Mutating a nanobody against an Olsenella nucleotidyltransferase domain protein

The target, a nucleotidyltransferase domain-containing protein from Olsenella sp. YH-ols2217: MVLTIDRITQAVHSACRGRPVSAAFLFGSYARGEATAESDVDLRIECTGCYRFSDVLDIQEALERELGLSVDVLSKPKRLMAPEFRAALDRDERLICVTQ

The starting nanobody: QVQLVESGGGLVQAGGSLRLSCAASGIDVDLLRSAWYRQDPGKQRALVARIGFDDYARYDDSVKGRFTISRDNAKNTVHLQMNSLKPEDTAVYYCNARDSVYSKNYWGQGTQVTVSS

The predicted pose of the binder on its target:
């Protein structure tokens, strides 16, 4: 099953509520419009200062439960990423959620 | 080119342990999802264990508590520590790595694990 961006956005907004997340970005095949029934949902989150690793795990598990697909959540700051990976993210990622 | 090479399979008695290794070349494993799958004759490959970008590990219920997946970024390897092995764990085990940026999957050739009674 290939999910719509709207469906993913709704689930991400719900999963991030009340957690120290400032923004969420979709990347990978979903962001490029190339998703298939076998595709995982790839998400990058930007976190506020009180973030804990358990927040990443909880978000990932909640999304997988709600969407019925594998979800990979990346929380590593871009400055710590390999240059080629950063460049690919900058090219492809789509902002799907901002907390106010 | 990307290659994944599994090692560490073999014959072991029930209750024993094996450590499978997956050596990657041509791809950096620290920004990939990596996984171990098993294949029984006549069946599709089934997920055994998965390790994500932030070292979060997930396991099939049948192996939870007995198997541990880990990543060694310095050696560019992924491991599956298999403890308390049972005859039903007998299968060909495959290493998988997924490039989330380009949505490509890479597979090793498989390694046989055989657990005798």
């Amino acid at each position: 099953m290939v999910l719509t961006i709207d469906r993913i956005t709704q689930a991400v907004h719900s999963a991030c509520r009340g957690r120290p997340v400032s923004a969420a970005f979709l990347f990978g095949s979903y962001a490029r419009g190339e998703a298939t029934a076998e595709s995982d949902v790839d998400l990058r989150i930007e976190c506020t200062g009180c973030y804990r690793f358990s927040d990443v795990l909880d978000i990932q598990e909640a999304l997988e439960r709600e969407l019925g697909l594998s979800v990979d959540v990346l929380s590593k700051p871009k400055r710590l990423m390999a240059p080629e990976f950063r460049a690919a993210l900058d090219r492809d990622e789509r902002l799907i959620c901002v907390t106010q | 080119q990307v290659q994944l090479v599994e090692s560490g399979g073999g014959l072991v008695q029930a209750g024993g342990s094996l450590r499978l290794s997956c050596a990657a070349s041509g791809i950096d494993v620290d920004l990939l999802r990596s996984a171990w799958y098993r294949q029984d004759p006549g069946k599709q490959r089934a997920l055994v264990a998965r390790i994500g970008f932030d070292d979060y590990a997930r396991y099939d219920d049948s192996v939870k508590g007995r198997f541990t997946i880990s990543r060694d970024n310095a050696k560019n390897t992924v491991h599956l520590q298999m403890n308390s092995l049972k005859p039903e764990d007998t299968a060909v085990y495959y290493c998988n790595a997924r490039d989330s940026v380009y949505s490509k999957n890479y597979w090793g050739q498989g390694t046989q694990v055989t657990v005798s009674s």

The target site spans strands bearing Asp42, Asp72 and Leu74, loops bearing Phe27, Asp40 and Ser75, and helices bearing Arg32, Leu57, Glu64 and Phe85. All structures and binding outcomes here are computed, not measured. Numbering is sequential along each chain rather than by an antibody scheme.

Every mutation is in the nanobody, the binder. Each variant is compared with the parent, the best design so far. The first parent has no reliably modelled position on the target.

1. What does Leu31→Met do in CDR1? It is predicted to be tolerated, ranking about level, and the parent stays. One hydrophobic side chain replaces a more branched one, and neither design docks reliably.

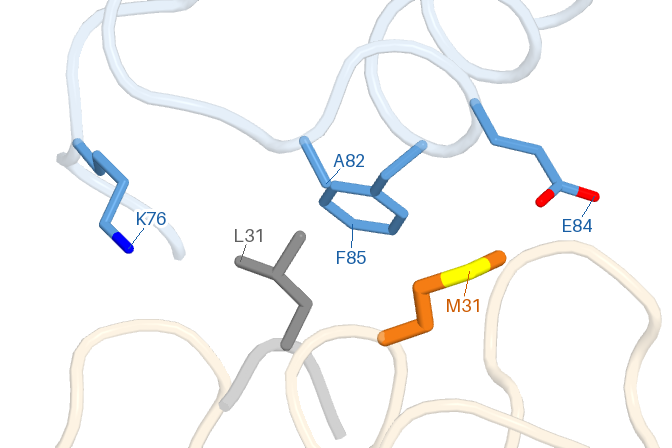
Leu31→Met near target Lys76, Ala82, Glu84 and Phe85, with the old side chain gray, the new one orange and target residues blue. The close-ups each come from a single predicted structure, whose polar contacts are dashed; a bond that most other predictions lack is treated as absent in the text.

2. How does Ser103→Phe fare in CDR3? It ranks worse and is dropped. A small hydroxyl gives way to a large ring, but with both placements uncertain, no contact explains the loss.

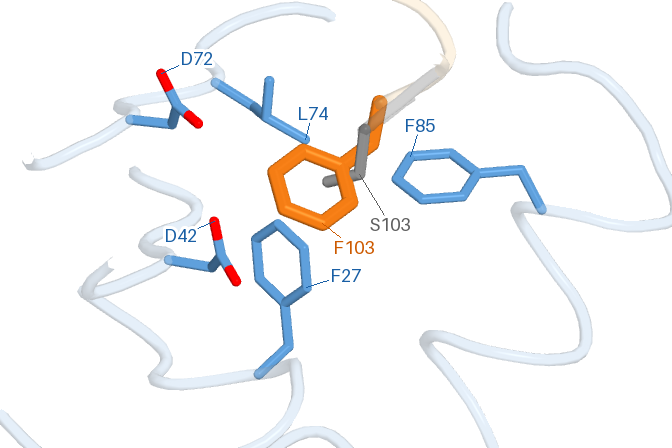
Ser103→Phe near target Phe27, Asp42, Asp72, Leu74 and Phe85, with the old binder laid onto the new pose.

3. What about Tyr56→Glu in CDR2? This variant comes out behind in the prediction and is set aside. It trades aromatic surface for negative charge, and again there is no dependable interface to read.

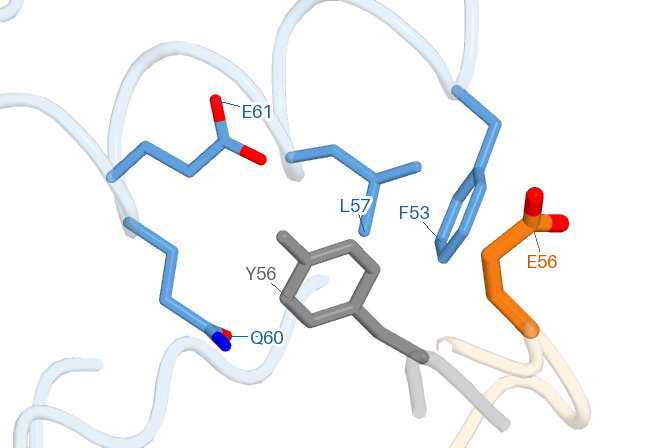
Tyr56→Glu near target Phe53, Leu57, Gln60 and Glu61.

4. What follows from Arg33→His in CDR1? It is predicted to be damaging, so arginine stays. Histidine is shorter and mostly uncharged, which might matter at a site with several acids, though the docking remains unresolved.

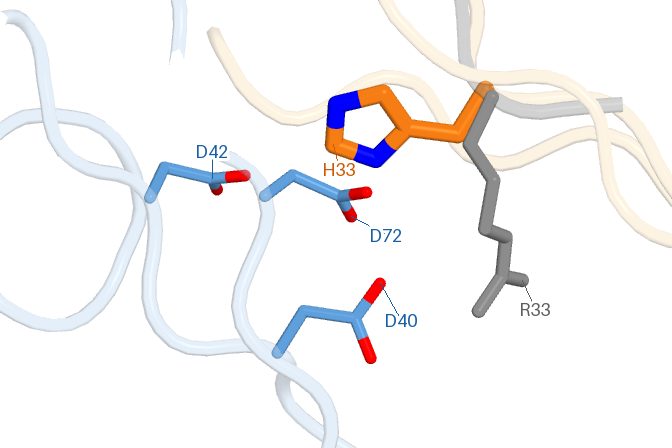
Arg33→His near target Asp40, Asp42 and Asp72.

5. And Arg33→Glu together with Arg50→Lys in CDR2? The pair ranks worse and is discarded. One mutation reverses a positive charge and the other preserves one. Without a settled placement or separate tests, neither can be blamed.

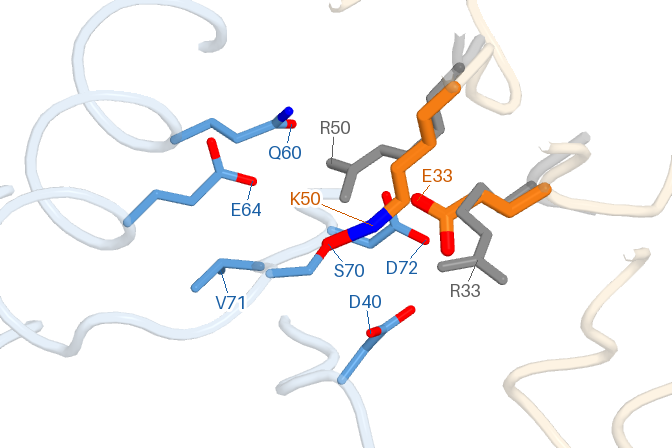
Arg33→Glu and Arg50→Lys near target Asp40, Glu64, Ser70 and Asp72.

6. What happens with Asp55→Gly in CDR2 and Arg98→Tyr in CDR3? The variant comes out far ahead in the prediction and becomes the parent. The nanobody now docks in a defined way, yet neither new residue consistently touches the target. The effect may be indirect: glycine allows tight turns, and removing two charges could change how the loops settle. Their shares cannot be separated.

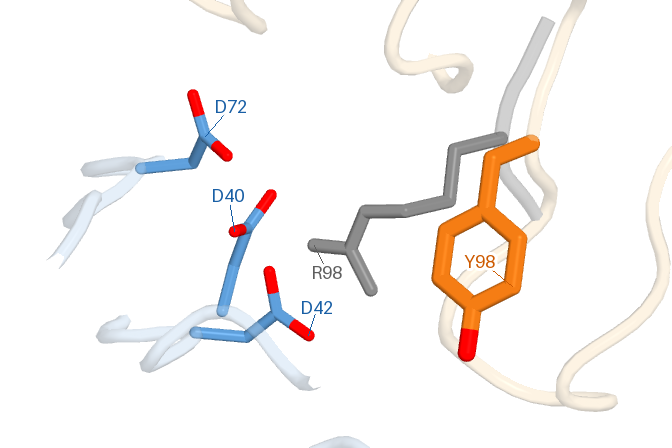
Arg98→Tyr with target Asp40, Asp42 and Asp72.

7. Where do Tyr56→Arg and Val101→Ile, in CDR2 and CDR3, lead? They rank worse, and the parent stands. Tyr56 lies against target Leu57 and Gln60; arginine keeps Leu57, leaves Gln60 and forms salt bridges with Glu61 and Glu64. Ile101 retains valine's contacts with target Phe27, Arg32, Phe85 and Ala88, and adds Leu89. These apparent gains leave the decline unexplained.

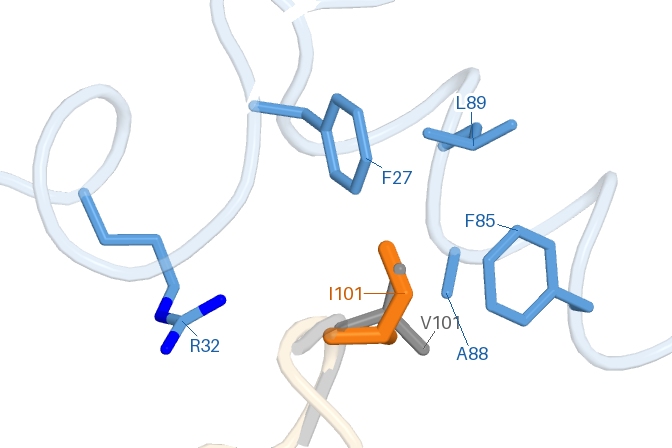
Val101→Ile among target Phe27, Arg32, Phe85, Ala88 and Leu89.

8. What does Ser100→Ala change in CDR3? The ranking hardly moves, and the parent is kept. Serine's hydrogen bond to target Asp42 goes, while alanine nestles against Phe27 and Asp42 and keeps the backbone hydrogen bond to target Arg32. The hydroxyl therefore seems dispensable.

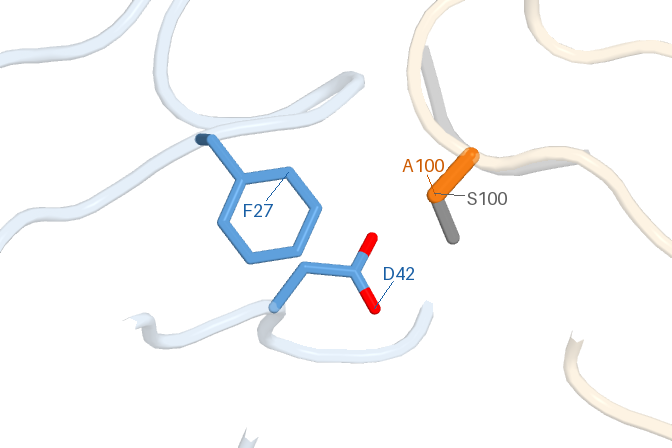
Ser100→Ala beside target Phe27 and Asp42.

9. How about Tyr56→Val with Ser100→Asn? The pair is predicted to be tolerated, with no clear gain, and is not adopted. Val56 preserves the packing against target Leu57 and Gln60 and adds the target's Phe53. Asn100 retains the hydrogen bonds to target Arg32 and Asp42. Similar contacts may account for the similar result.

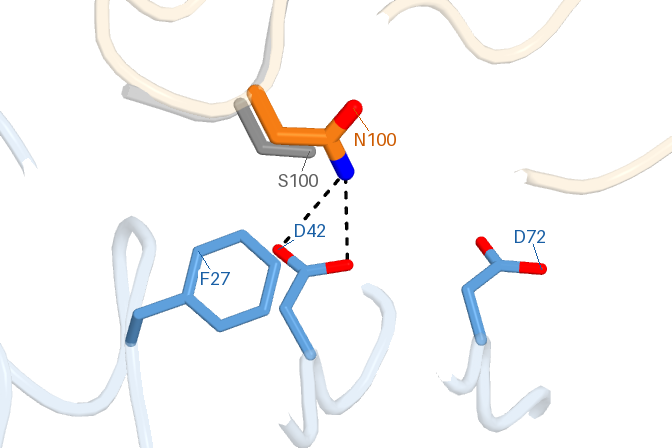
Ser100→Asn beside target Phe27, Asp42 and Asp72.

10. What comes of Phe53→Ala in CDR2 with Ser100→Gly? This ranks far worse and is rejected, as the docking becomes uncertain. In the parent, the binder's Phe53 rests on target Phe27, Asp72, Val73 and Leu74, a surface alanine is too small to cover. Glycine may also loosen CDR3, so either mutation could be responsible.

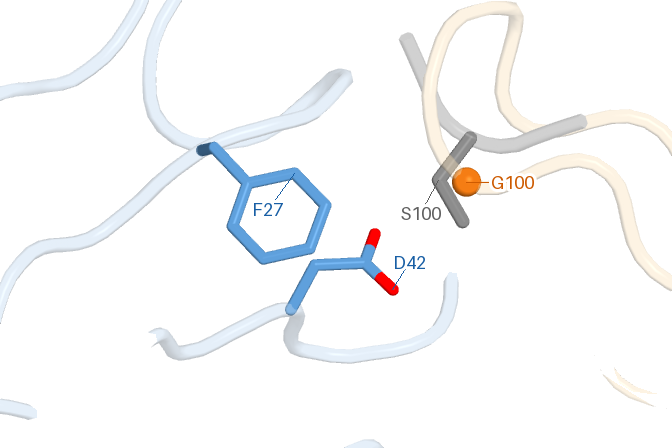
Ser100→Gly near target Phe27 and Asp42.

11. What is the effect of Arg58→Lys in CDR2 with Tyr102→Phe in CDR3? They are predicted to be advantageous and are carried forward. Lys58 keeps arginine's salt bridge to target Glu64, also packs against that residue, and hydrogen-bonds to Ser70. Phe102 sits on target Ala88 as tyrosine did, a nonpolar contact needing no hydroxyl. Either change could supply the gain, which comes even though Ser100 loses its bond to target Asp42.

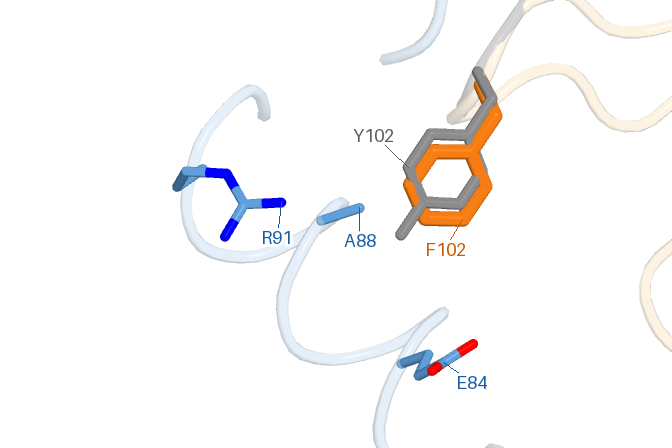
Tyr102→Phe beside target Glu84, Ala88 and Arg91.

12. How do Leu31→Phe and Ser103→Gln compare with the parent? They come out far behind in the prediction and are dropped, leaving no trustworthy placement. Leu31 had fitted against target Met81 and Phe85, and Ser103 had hydrogen-bonded to target Arg32. Both replacements are larger, so crowding at either spot is plausible.

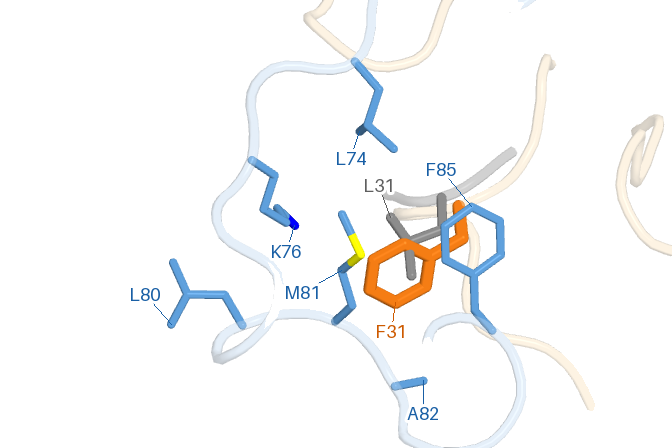
Leu31→Phe near target Leu74, Lys76, Met81, Ala82 and Phe85.

13. What does Arg50→His do alone? It ranks far worse, so Arg50 stays. Arginine forms salt bridges with target Asp40 and Asp72, whereas histidine only grazes Ser70. The binder's Lys58 also loses its packing on target Glu64 and its bond to Ser70. This acidic patch appears to need a long, positively charged partner.

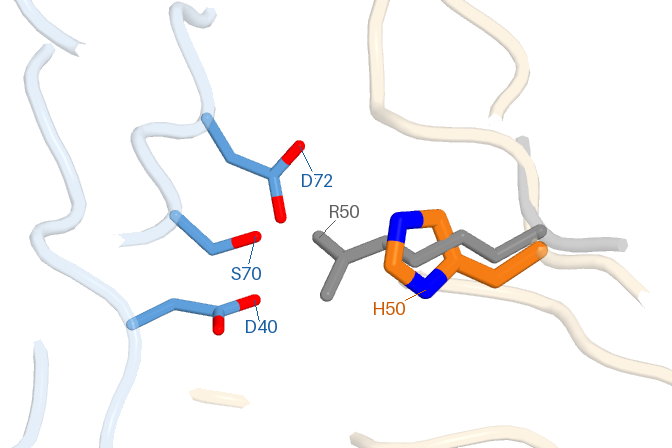
Arg50→His near target Asp40, Ser70 and Asp72.

14. What about Leu31→Pro with Phe102→Val? The pair is predicted to be severely damaging and is not kept. The defined docking disappears. Both side chains shrink, perhaps falling short of target Met81 and Phe85 at position 31 and Ala88 at position 102, and proline also constrains the backbone.

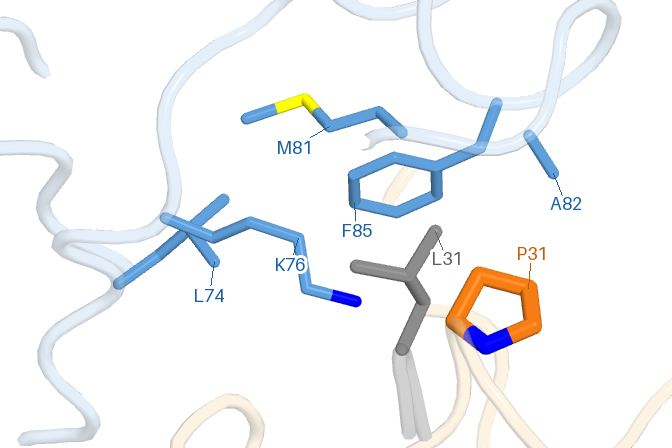
Leu31→Pro near target Leu74, Met81, Ala82 and Phe85.

15. How does Leu31→Tyr fare alongside Phe53→Ile? The variant ranks far worse, with no reliable placement, and the parent remains. Tyrosine brings bulk and a hydroxyl where leucine met target Met81 and Phe85, while isoleucine removes the flat ring lying over target Phe27 and Leu74. Shape may matter as much as hydrophobicity, though neither mutation is tested alone.

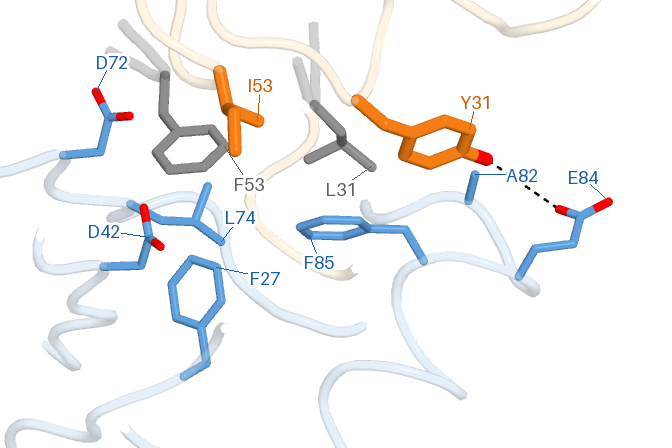
Leu31→Tyr and Phe53→Ile near target Phe27, Asp72, Leu74, Ala82 and Phe85.

16. And Phe102→Asp with Ser103→Ile? These come out far behind in the prediction and are discarded, the interface no longer being resolved. Aspartate puts a charge where a ring covered target Ala88, and isoleucine cannot make serine's side-chain hydrogen bond to target Arg32. Either could unseat CDR3.

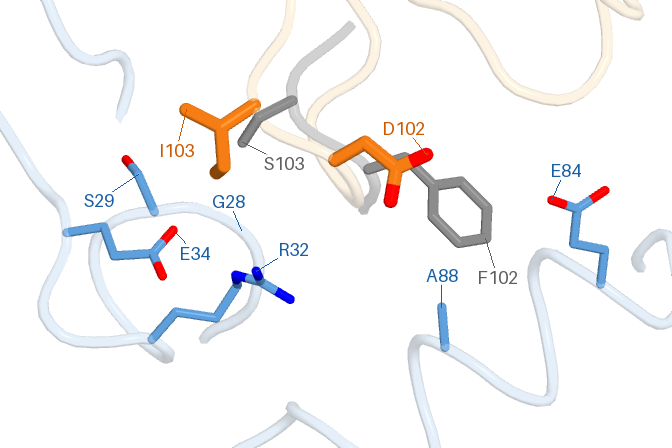
Phe102→Asp and Ser103→Ile near target Ser29, Arg32, Glu34, Glu84 and Ala88.

17. What does Asp54→Glu do in CDR2? It ranks better and gives the next parent. Like aspartate, glutamate touches the target's Phe53 and Val56 and hydrogen-bonds to the side chain and backbone of Ser75. The changes appear around target Asp72, which gains packing from binder Arg33 and a backbone hydrogen bond from binder Phe53, but loses its salt bridge with Arg50. The extra methylene may let the loop seat more comfortably.

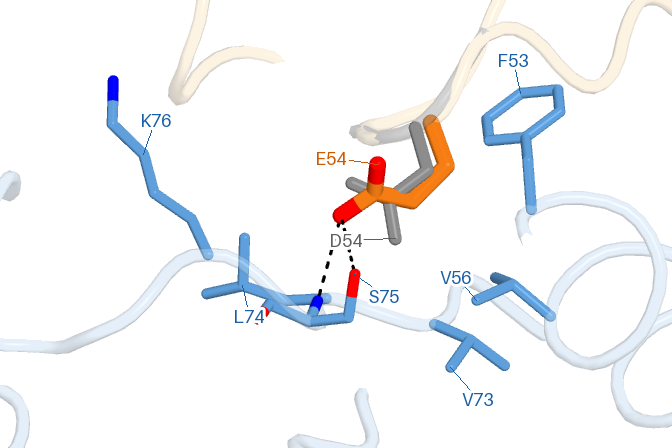
Asp54→Glu among target Phe53, Val56, Leu74, Ser75 and Lys76.

18. What follows from Leu32→Val in CDR1 with Ser100→Ala? The pair is predicted to be advantageous and is kept. Neither residue at binder position 32 touches the target consistently, and Ala100 maintains the backbone bond to target Arg32, so contacts do not explain the gain. Alanine alone was neutral earlier, hinting that Val32 helps shape CDR1, but that was in a different parent.

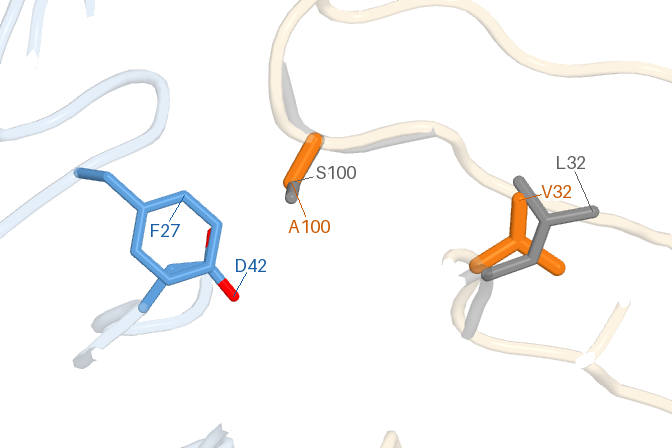
Ser100→Ala and Leu32→Val, with target Phe27 and Asp42.

This variant is the best overall, ranking far better than the start, with a confidently predicted interface. It carries Leu32→Val, Asp54→Glu, Asp55→Gly, Arg58→Lys, Arg98→Tyr, Ser100→Ala and Tyr102→Phe.

Its sequence is: QVQLVESGGGLVQAGGSLRLSCAASGIDVDLVRSAWYRQDPGKQRALVARIGFEGYAKYDDSVKGRFTISRDNAKNTVHLQMNSLKPEDTAVYYCNAYDAVFSKNYWGQGTQVTVSS

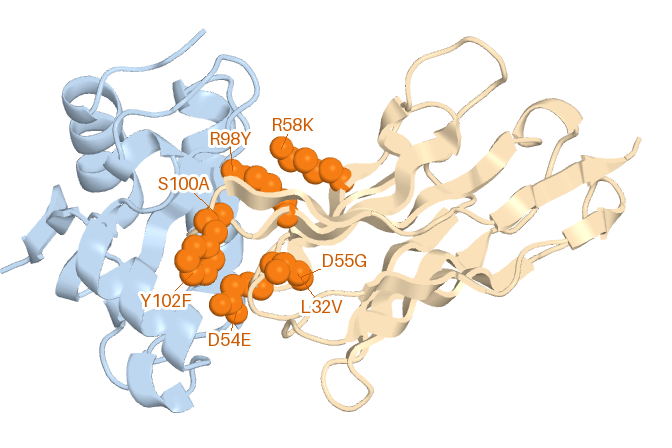
The final complex, with the target pale blue, the binder pale orange and side chains that differ from the start as orange spheres.

So what does this target want? The predictions favor long, positive side chains facing its acids: binder Arg33 against Asp40, Asp42 and Asp72, Arg50 against Asp40, and Lys58 against Glu64. They favor well-fitted nonpolar groups beside these: binder Leu31 on Met81, Ala82 and Phe85, binder Phe53 on Phe27 and Leu74, Tyr56 on Leu57, Val101 among Phe27, Phe85, Ala88 and Leu89, and Phe102 on Ala88.

Polar links complete the modelled interface. Binder Glu54 holds target Ser75, Asp30 pairs with target Lys76, and Ser103 joins the backbone of positions 100 and 101 in bonding to target Arg32. The Gly55 and Tyr98 pair is worth keeping despite making no consistent contact.

The predictions disfavor histidine at binder positions 33 and 50, glutamate at 56 and a bulky residue at 103. They also warn against rings at 31 and against removing those at 53 and 102, although that evidence comes only from paired mutations.